The starting design was an antibody Fv modelled against a mostly helical patch of an archaeal HEPN domain-containing protein.

Target sequence: MGSAQLAVENYAKAVIAYFRVPSWSHDPSGELLSLLGSIPADAQREAAELADIAKTLAPEHGRATYGEPERGLLPWEVYTRSDAERALELARAASRLTALILSKLGIDP

Starting design: VH: QVQLQESGPGLVKPSETLSLTCTVSGFSISKSLWHWVRQAPGKGLEWLGVIYGEEATYYNTPFTSRLTISVDTSKNQFSLKLSSVTAADTAVYYCARQDGGAFDHWGQGTLVTVSS VL: EIVLTQSPDFQSVTPKEKVTITCRASQSVVKPLHWYQQKPDQSPKLLIKHTSESVSGIPSRFSGSGSGTDFTLTINSLEAEDAATYYCQQNMDGPLTFGQGTKLEIK

In silico complex, binder last:
Amino acid sequence: MGSAQLAVENYAKAVIAYFRVPSWSHDPSGELLSLLGSIPADAQREAAELADIAKTLAPEHGRATYGEPERGLLPWEVYTRSDAERALELARAASRLTALILSKLGIDP
Amino acid sequence: QVQLQESGPGLVKPSETLSLTCTVSGFSISKSLWHWVRQAPGKGLEWLGVIYGEEATYYNTPFTSRLTISVDTSKNQFSLKLSSVTAADTAVYYCARQDGGAFDHWGQGTLVTVSS
Amino acid sequence: EIVLTQSPDFQSVTPKEKVTITCRASQSVVKPLHWYQQKPDQSPKLLIKHTSESVSGIPSRFSGSGSGTDFTLTINSLEAEDAATYYCQQNMDGPLTFGQGTKLEIK
Repeated sequence: MGSAQLAVENYAKAVIAYFRVPSWSHDPSGELLSLLGSIPADAQREAAELADIAKTLAPEHGRATYGEPERGLLPWEVYTRSDAERALELARAASRLTALILSKLGIDP
Repeated sequence: QVQLQESGPGLVKPSETLSLTCTVSGFSISKSLWHWVRQAPGKGLEWLGVIYGEEATYYNTPFTSRLTISVDTSKNQFSLKLSSVTAADTAVYYCARQDGGAFDHWGQGTLVTVSS
Repeated sequence: EIVLTQSPDFQSVTPKEKVTITCRASQSVVKPLHWYQQKPDQSPKLLIKHTSESVSGIPSRFSGSGSGTDFTLTINSLEAEDAATYYCQQNMDGPLTFGQGTKLEIK
């Protein structure tokens, strides 16, 4: 779970880095959306999808690292095997989207 | 043919929450960028924010603490909530679709007046 | 935030004249500069996208040009139905912003 979130965070930041130094946020989705007009028109939907995946996984950074301490839950008490499989699926989708976007920006992965 | 229609109360009291819905027909809401833009009487256009998918949002800086944009995919609608309104929030509110970077479809607009 | 400043704020024009409206950006905007027309009591309508790209259904008398910080909307041979307010808009970086508008009236 935490590794998938970090991977997607880094994928989104790789696209942002073509244009600027990415912020320190674990949720880069807003910054990526703010740059969509600078991305080639035939990759803008893919960049928006990458932002949505990054947003979906952003709350999991805290939960995957610390659990839900307000509820007294540790990280392994919060997550199921199917949660981990879904997160891995999202991370693979984000990897493919990033490769496409960078290719259309002229950057071979 | 893509069509957008704003709906919601035309009068909201100060300090309350302004709530609007945009109903989209002719296109699936989950596959595009959806915006809210407003225009105070006699003034120019002011961008409020955008949503893609179900959760990815980006809000204009003055509104980050008061604005929520959300999607209901089952109704093909997206919504705006603006909390703690004042008379300065009186405006015509537009929903719009972004395609290829530009806003290619706009709703007709709905006037919301903030008054006691 | 990228501020867009239009010129003029208002212009009274005669039909068949060539009209130019300028939009100056506070920072460089490469291509994502768009133009909209808004008639009284109507929603905005997209005229020109990406600085100079035509939009289906828009009369050919409308054209756009520019680069960097200086952009122009041109109406060749103005018609009476072109009386409206015109806005430039950028989505290059940060919050999306509009120019303050240019109102055209027909003499």

All structures and binding outcomes here were predicted by a model, not measured. Numbering is sequential along each chain, not by an antibody scheme, and binder residues are marked VH or VL.

CDR-H2 supplied much of the interface, with VH Y52, E55 and A56 lying along target residues 48 to 55, and VH Y58 covering target G30, L33 and S34. VH L33 rested on target L36, and the backbone of VH G101 hydrogen-bonded to target Q44. VL P32, N91 and M92 gathered around target G37 and S38, while VL D93 paired with target R20. Each mutant was made from, and compared with, the best design so far, called the incumbent.

VH Y52L replaced a tyrosine that lay against target A48, E49 and D52 and hydrogen-bonded to E49. Carrying this change, the binder was predicted to attach less firmly. The model found no reliable placement for it. Leucine is hydrophobic but has neither a flat ring nor a hydroxyl, so it probably gave up both the fit against the helix and the hydrogen bond.

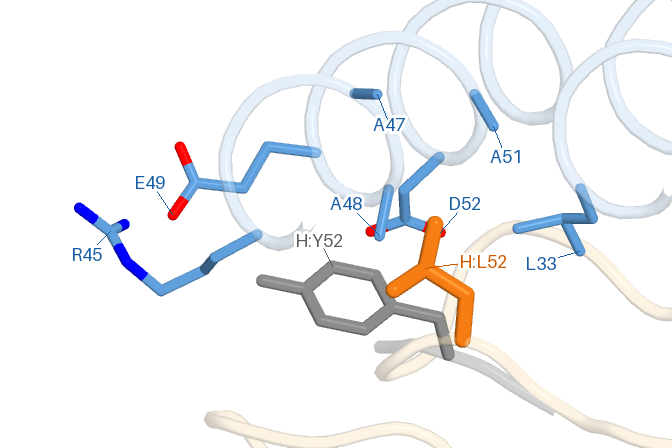
VH Y52L overlaid on the incumbent's pose, with the old side chain gray, the new one orange and target residues, including A48, E49 and D52, blue. Dashes in these pictures mark polar contacts in a single prediction; only those that persist from model to model count as bonds in the text.

VL D93N swapped the CDR-L3 aspartate that formed a salt bridge with target R20 for its neutral amide. The model suggested that this left affinity lower than before. No dependable pose emerged, though one reading is that the starting interface had too little support elsewhere to spare a charge pair.

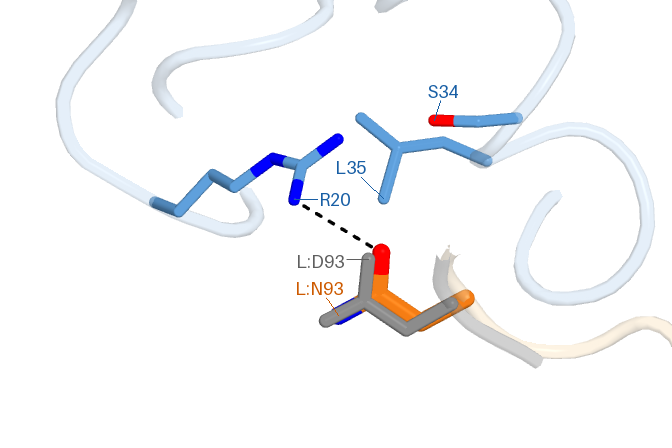
VL D93N beside target R20, S34 and L35.

VH L33W put tryptophan in place of the CDR-H1 leucine resting on target L36. After this change, the predicted affinity was lower. The binding geometry was uncertain, but the indole may have been too bulky for a space that accommodated leucine.

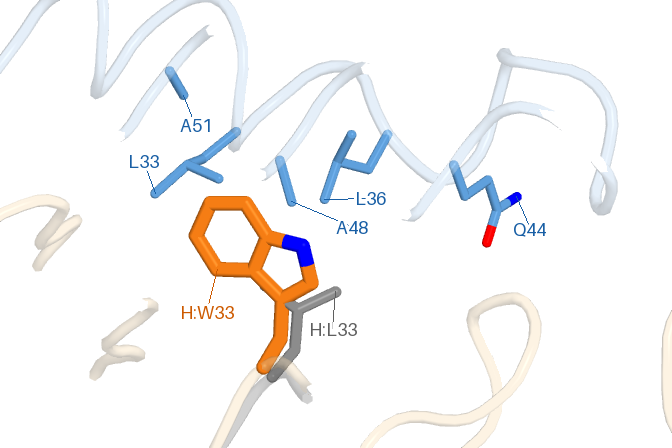
VH L33W overlaid on the incumbent's pose near target L33, L36 and A48.

VH Y52K offered a positive charge where the tyrosine had touched target A48 and the acidic E49 and D52. With lysine there, the binder was expected to hold less firmly, and it could not be placed with confidence. Complementary charge on a flexible chain was apparently no substitute for the ring's packing.

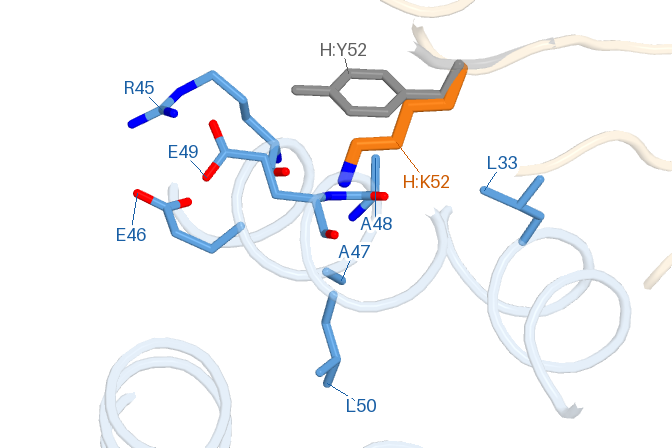
VH Y52K overlaid on the incumbent's pose near target R45, A48 and E49.

VH A56K + VL P32H altered both chains. The alanine had sat against target A51 and D52, with a backbone hydrogen bond to D52, and the proline had leaned on target G37. The model put affinity lower than before and gave no trustworthy pose. Either larger side chain could have crowded a close approach to the target, but their effects could not be separated.

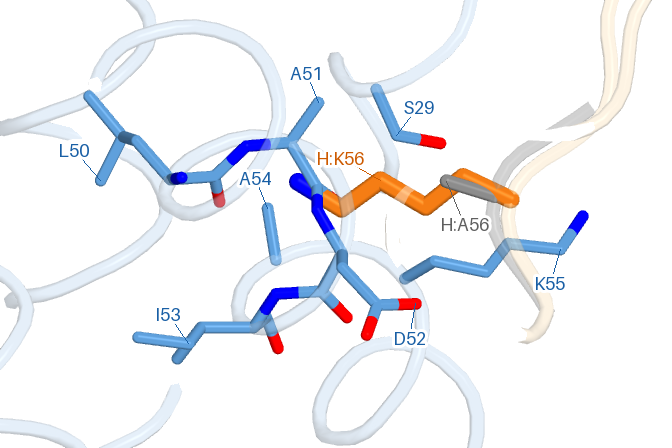
VH A56K overlaid on the incumbent's pose near target A51, D52 and K55.

VH S32E changed a CDR-H1 serine that had no consistent contact with the target. The computed affinity was higher, and this mutant became the incumbent. The glutamate formed a salt bridge with target R45, and the backbone of neighbouring VH K31 gained a hydrogen bond to the same arginine. A longer, negatively charged side chain seemed to reach a partner that serine could not, adding an anchor without sacrificing a side-chain contact at that position.

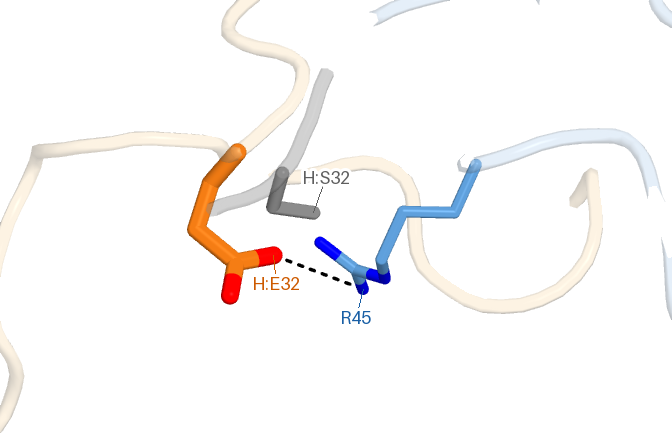
VH S32E beside target R45.

VH V50Y enlarged a CDR-H2 valine that only grazed target L33. Carrying the tyrosine, the binder was predicted to attach far less firmly, with no well-defined pose. A light contact need not mean spare room, and the ring may have collided with the target or displaced nearby binder side chains.

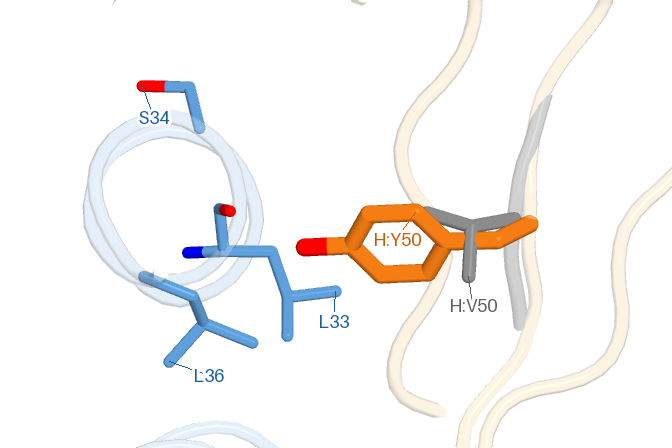
VH V50Y overlaid on the incumbent's pose near target L33, S34 and L36.

VH E55D + VL M92Q shortened a glutamate lying against target K55 and replaced a methionine that touched target S38 and hydrogen-bonded to it through the backbone. The model suggested that the pair raised affinity, and both changes were carried forward. VH D55 stayed against target K55, which VH A56 now touched too, but it also sat near the like charge of target D52. VL Q92 kept the backbone bond and lost the methionine's packing. These mixed contacts did not clearly explain the gain, and neither change could be credited alone.

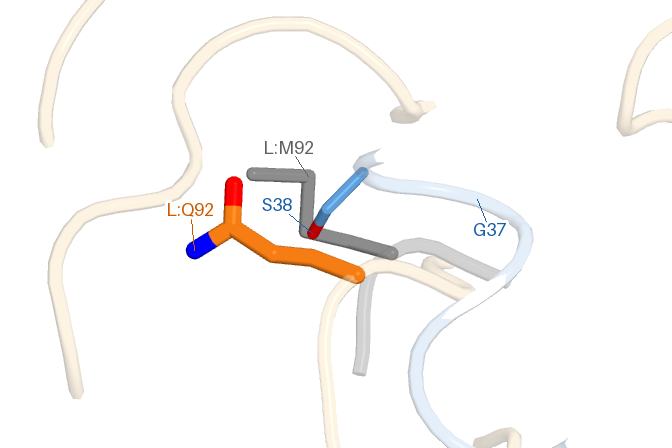
VL M92Q beside target G37 and S38.

VH L33V + VL D93S trimmed the leucine on target L36 and removed the aspartate paired with target R20. Afterwards the predicted affinity was about the same, so the incumbent stayed. Valine still reached target L36, and serine hydrogen-bonded to target R20. VL N91 gained packing on target G37 and VL Q92 another hydrogen bond to target S38, while VH A56 lost its packing on target D52 and VH Y58 on target L33. The gains and losses may have roughly cancelled.

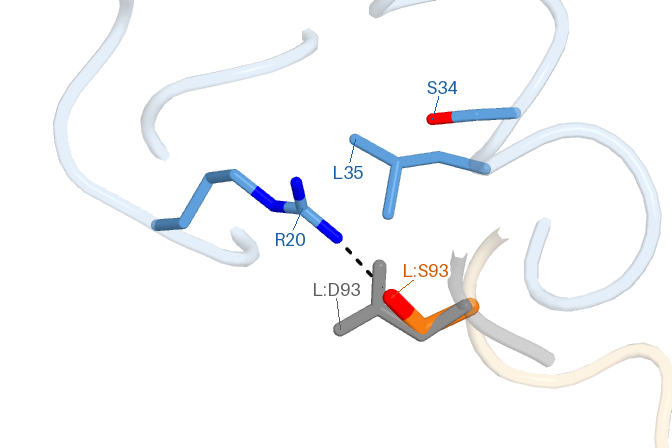
VL D93S beside target R20, S34 and L35.

VL Q92K replaced a glutamine that held target S38 through its backbone. With this change the binder was expected to attach about as firmly, and the incumbent was kept. Lysine made the same hydrogen bond, which likely explained the tolerance, since a main-chain contact can survive an exchange of long polar side chains.

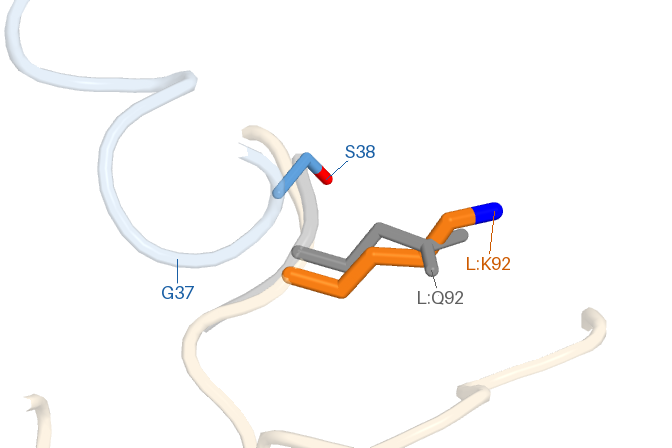
VL Q92K beside target G37 and S38.

VL D93N, now made in the incumbent with its three changes, again removed the charge facing target R20. The model left affinity about where it was, and the change was not adopted. Asparagine hydrogen-bonded to target S38 instead, and VH A56 lost its packing on target D52. The same change had hurt the starting design, so the salt bridge apparently mattered less once the interface had other support, perhaps from the anchor on target R45.

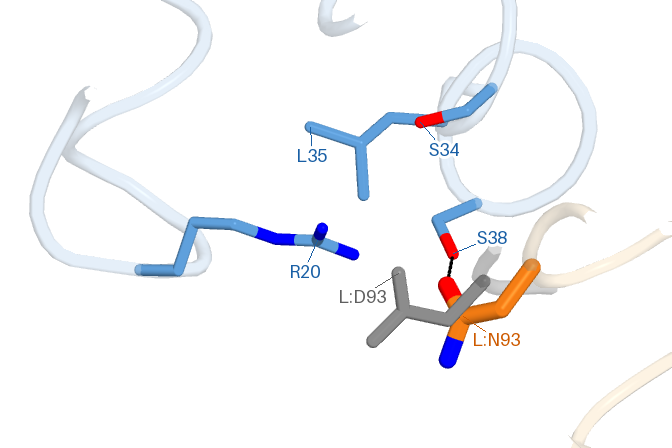
VL D93N beside target R20, S34, L35 and S38.

VH Y52K was also repeated in this background, where the tyrosine still covered target A48, E49 and D52. After the change, the computed affinity was far lower, and the binder had no settled position. The changes accumulated elsewhere evidently could not make up for the loss of this tyrosine.

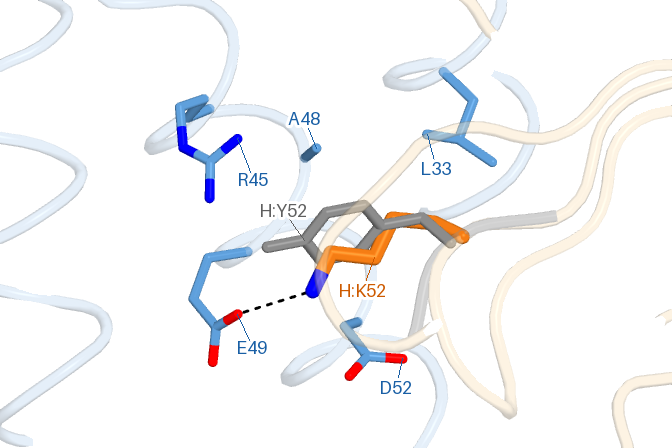
VH Y52K among target R45, A48, E49 and D52.

VH A56K + VH Y58L replaced the alanine against target D52 and K55 and the tyrosine over target G30, L33 and S34. Carrying both, the binder was predicted to hold far less firmly, and no convincing complex formed. Lysine might have been crowded or repelled by target K55, and leucine might have covered the helix less well than a ring. The pairing left the share of each unknown.

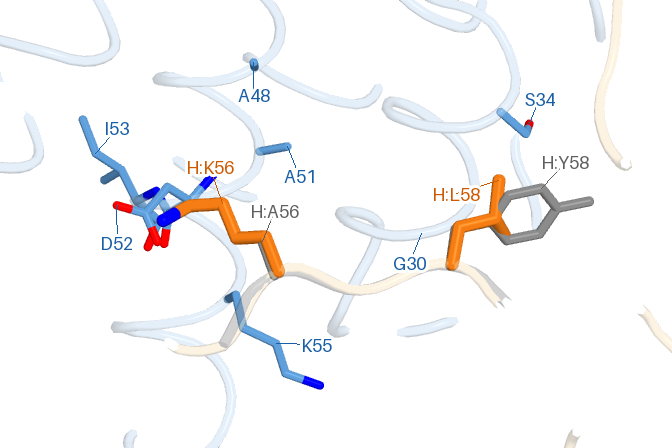
VH A56K + VH Y58L overlaid on the incumbent's pose near target G30, S34, D52 and K55.

VH L33T + VH T57A changed the leucine on target L36 and a threonine that brushed target G30 and L33. The model suggested lower affinity than before. VH T33 only skimmed target L36 and A48, while VH A57 kept the faint contacts of its predecessor. VH A56 and Y58 lost their packing on target D52 and L33, respectively, although VH D55 was no longer close to target D52, and VL N91 and Q92 gained contacts with target G37 and S38. Weaker hydrophobic packing at VH 33 was a plausible cause, but it was not isolated.

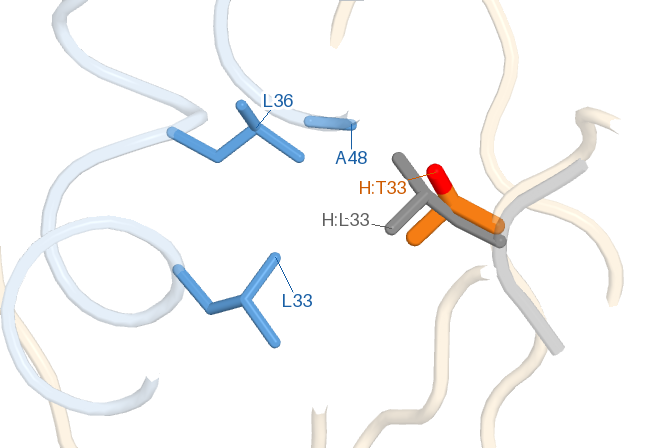
VH L33T beside target L33, L36 and A48.

VH Y52D put a short acid in place of the ring spanning target A48, E49 and D52. The predicted affinity afterwards was far lower, with no credible pose. Besides removing the packing surface, aspartate would have brought a negative charge up to two target carboxylates.

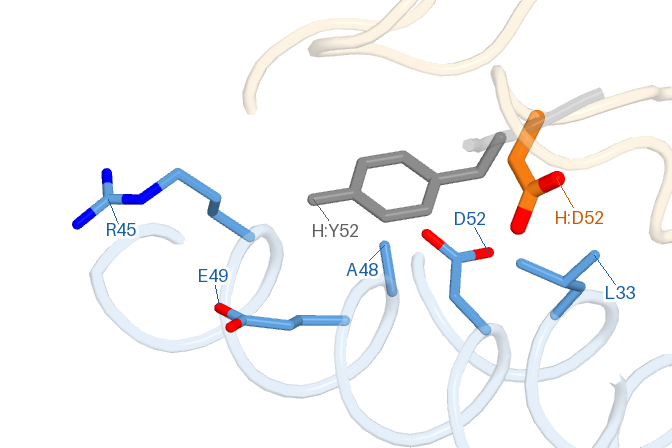
VH Y52D among target R45, A48, E49 and D52.

VH Y52T + VH D55Q exchanged the same tyrosine and neutralized the aspartate that lay on target K55 near target D52. So changed, the binder was expected to attach far less firmly, and its position was unresolved. Any relief of charge repulsion was insufficient. Given the single mutants at VH 52, the missing ring was the likelier cause, as threonine has a hydroxyl but little of tyrosine's reach.

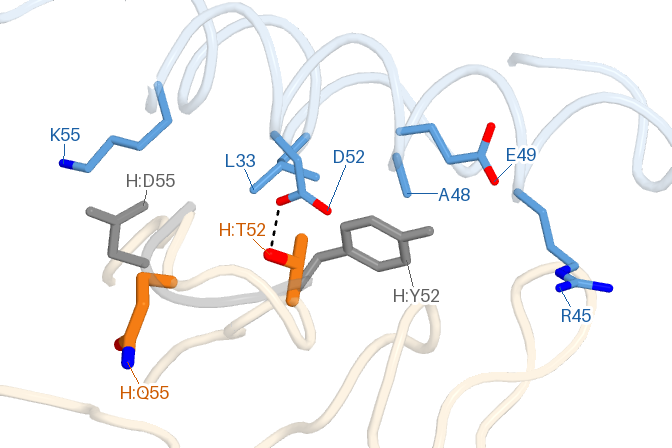
VH Y52T + VH D55Q beside target A48, E49, D52 and K55.

VH Y58R replaced the tyrosine lying across target G30, L33 and S34. The model put affinity far lower than before and could not dock the mutant reliably. Glycine leaves a shallow spot on a helix where a ring can lie flat, and a flexible, charged arginine probably suited that surface poorly.

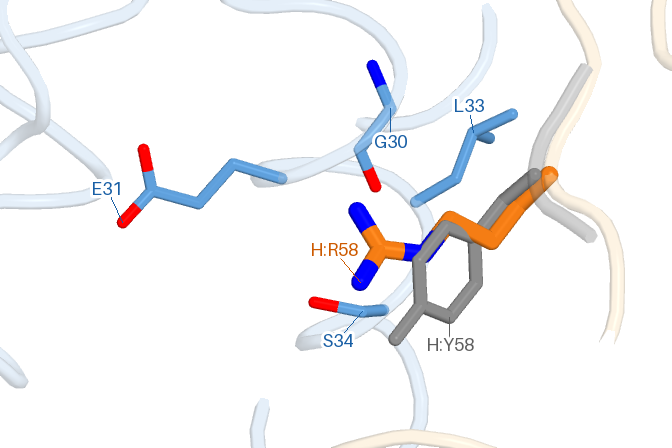
VH Y58R beside target G30, E31, L33 and S34.

VL P32N changed the CDR-L1 proline that leaned on target G37. After this change the predicted affinity was higher, and the mutant became the incumbent. Asparagine hydrogen-bonded to the backbone of target G37, and VL Q92 added a hydrogen bond to target S38, although the main-chain bond between VL N91 and target G37 was lost. Glycine offers little to pack against but leaves its backbone accessible, which likely favored an amide over proline, a residue unable to donate a hydrogen bond.

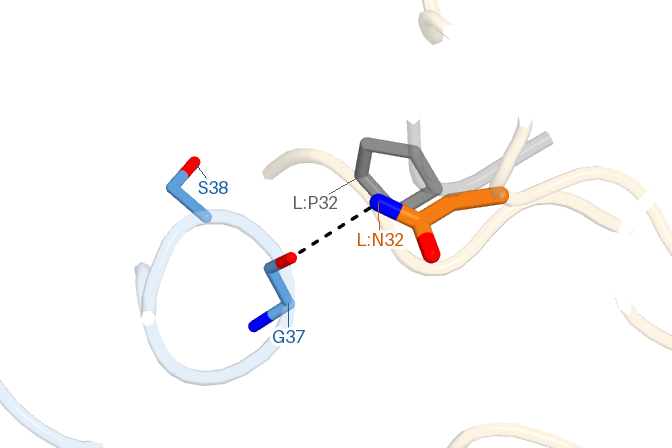
VL P32N beside target G37 and S38.

The best design overall carried VH S32E + VH E55D + VL P32N + VL M92Q. It was predicted to bind far better than the starting design, with moderate confidence in the modelled interface. That interface also included backbone hydrogen bonds from VH E54 to target D52 and from VL G94 to target S34.

Final design: VH: QVQLQESGPGLVKPSETLSLTCTVSGFSISKELWHWVRQAPGKGLEWLGVIYGEDATYYNTPFTSRLTISVDTSKNQFSLKLSSVTAADTAVYYCARQDGGAFDHWGQGTLVTVSS VL: EIVLTQSPDFQSVTPKEKVTITCRASQSVVKNLHWYQQKPDQSPKLLIKHTSESVSGIPSRFSGSGSGTDFTLTINSLEAEDAATYYCQQNQDGPLTFGQGTKLEIK

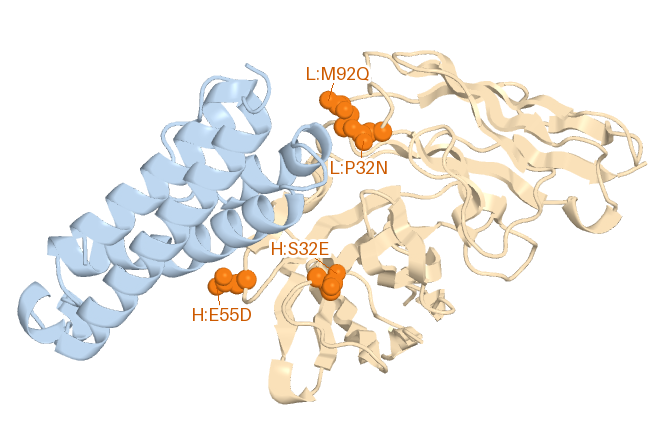
The whole final complex, with the target pale blue, the binder pale orange and the side chains that differ from the start as orange spheres.

Against this target, the predictions favored two tyrosines laid on the helices: VH Y52 over target A48, E49 and D52, and VH Y58 over target G30, L33 and S34. Every mutant lacking either fared worse. Around them, the model preferred a glutamate at VH 32 to reach target R45, an asparagine at VL 32 for the backbone of target G37, and a modest aliphatic residue at VH 33 against target L36. VH D55 and VL Q92 were favored as a pair, with lysine also tolerated at VL 92. Aspartate at VL 93 paired with target R20, and neutral polar residues matched it only in an improved background.

The predictions argued against large aromatics at VH 33 or VH 50 and against trading either tyrosine for a charge, even an apparently complementary one. Less certainly, since these were tested only alongside other changes, they also disfavored threonine at VH 33 and lysine in place of the small alanine at VH 56.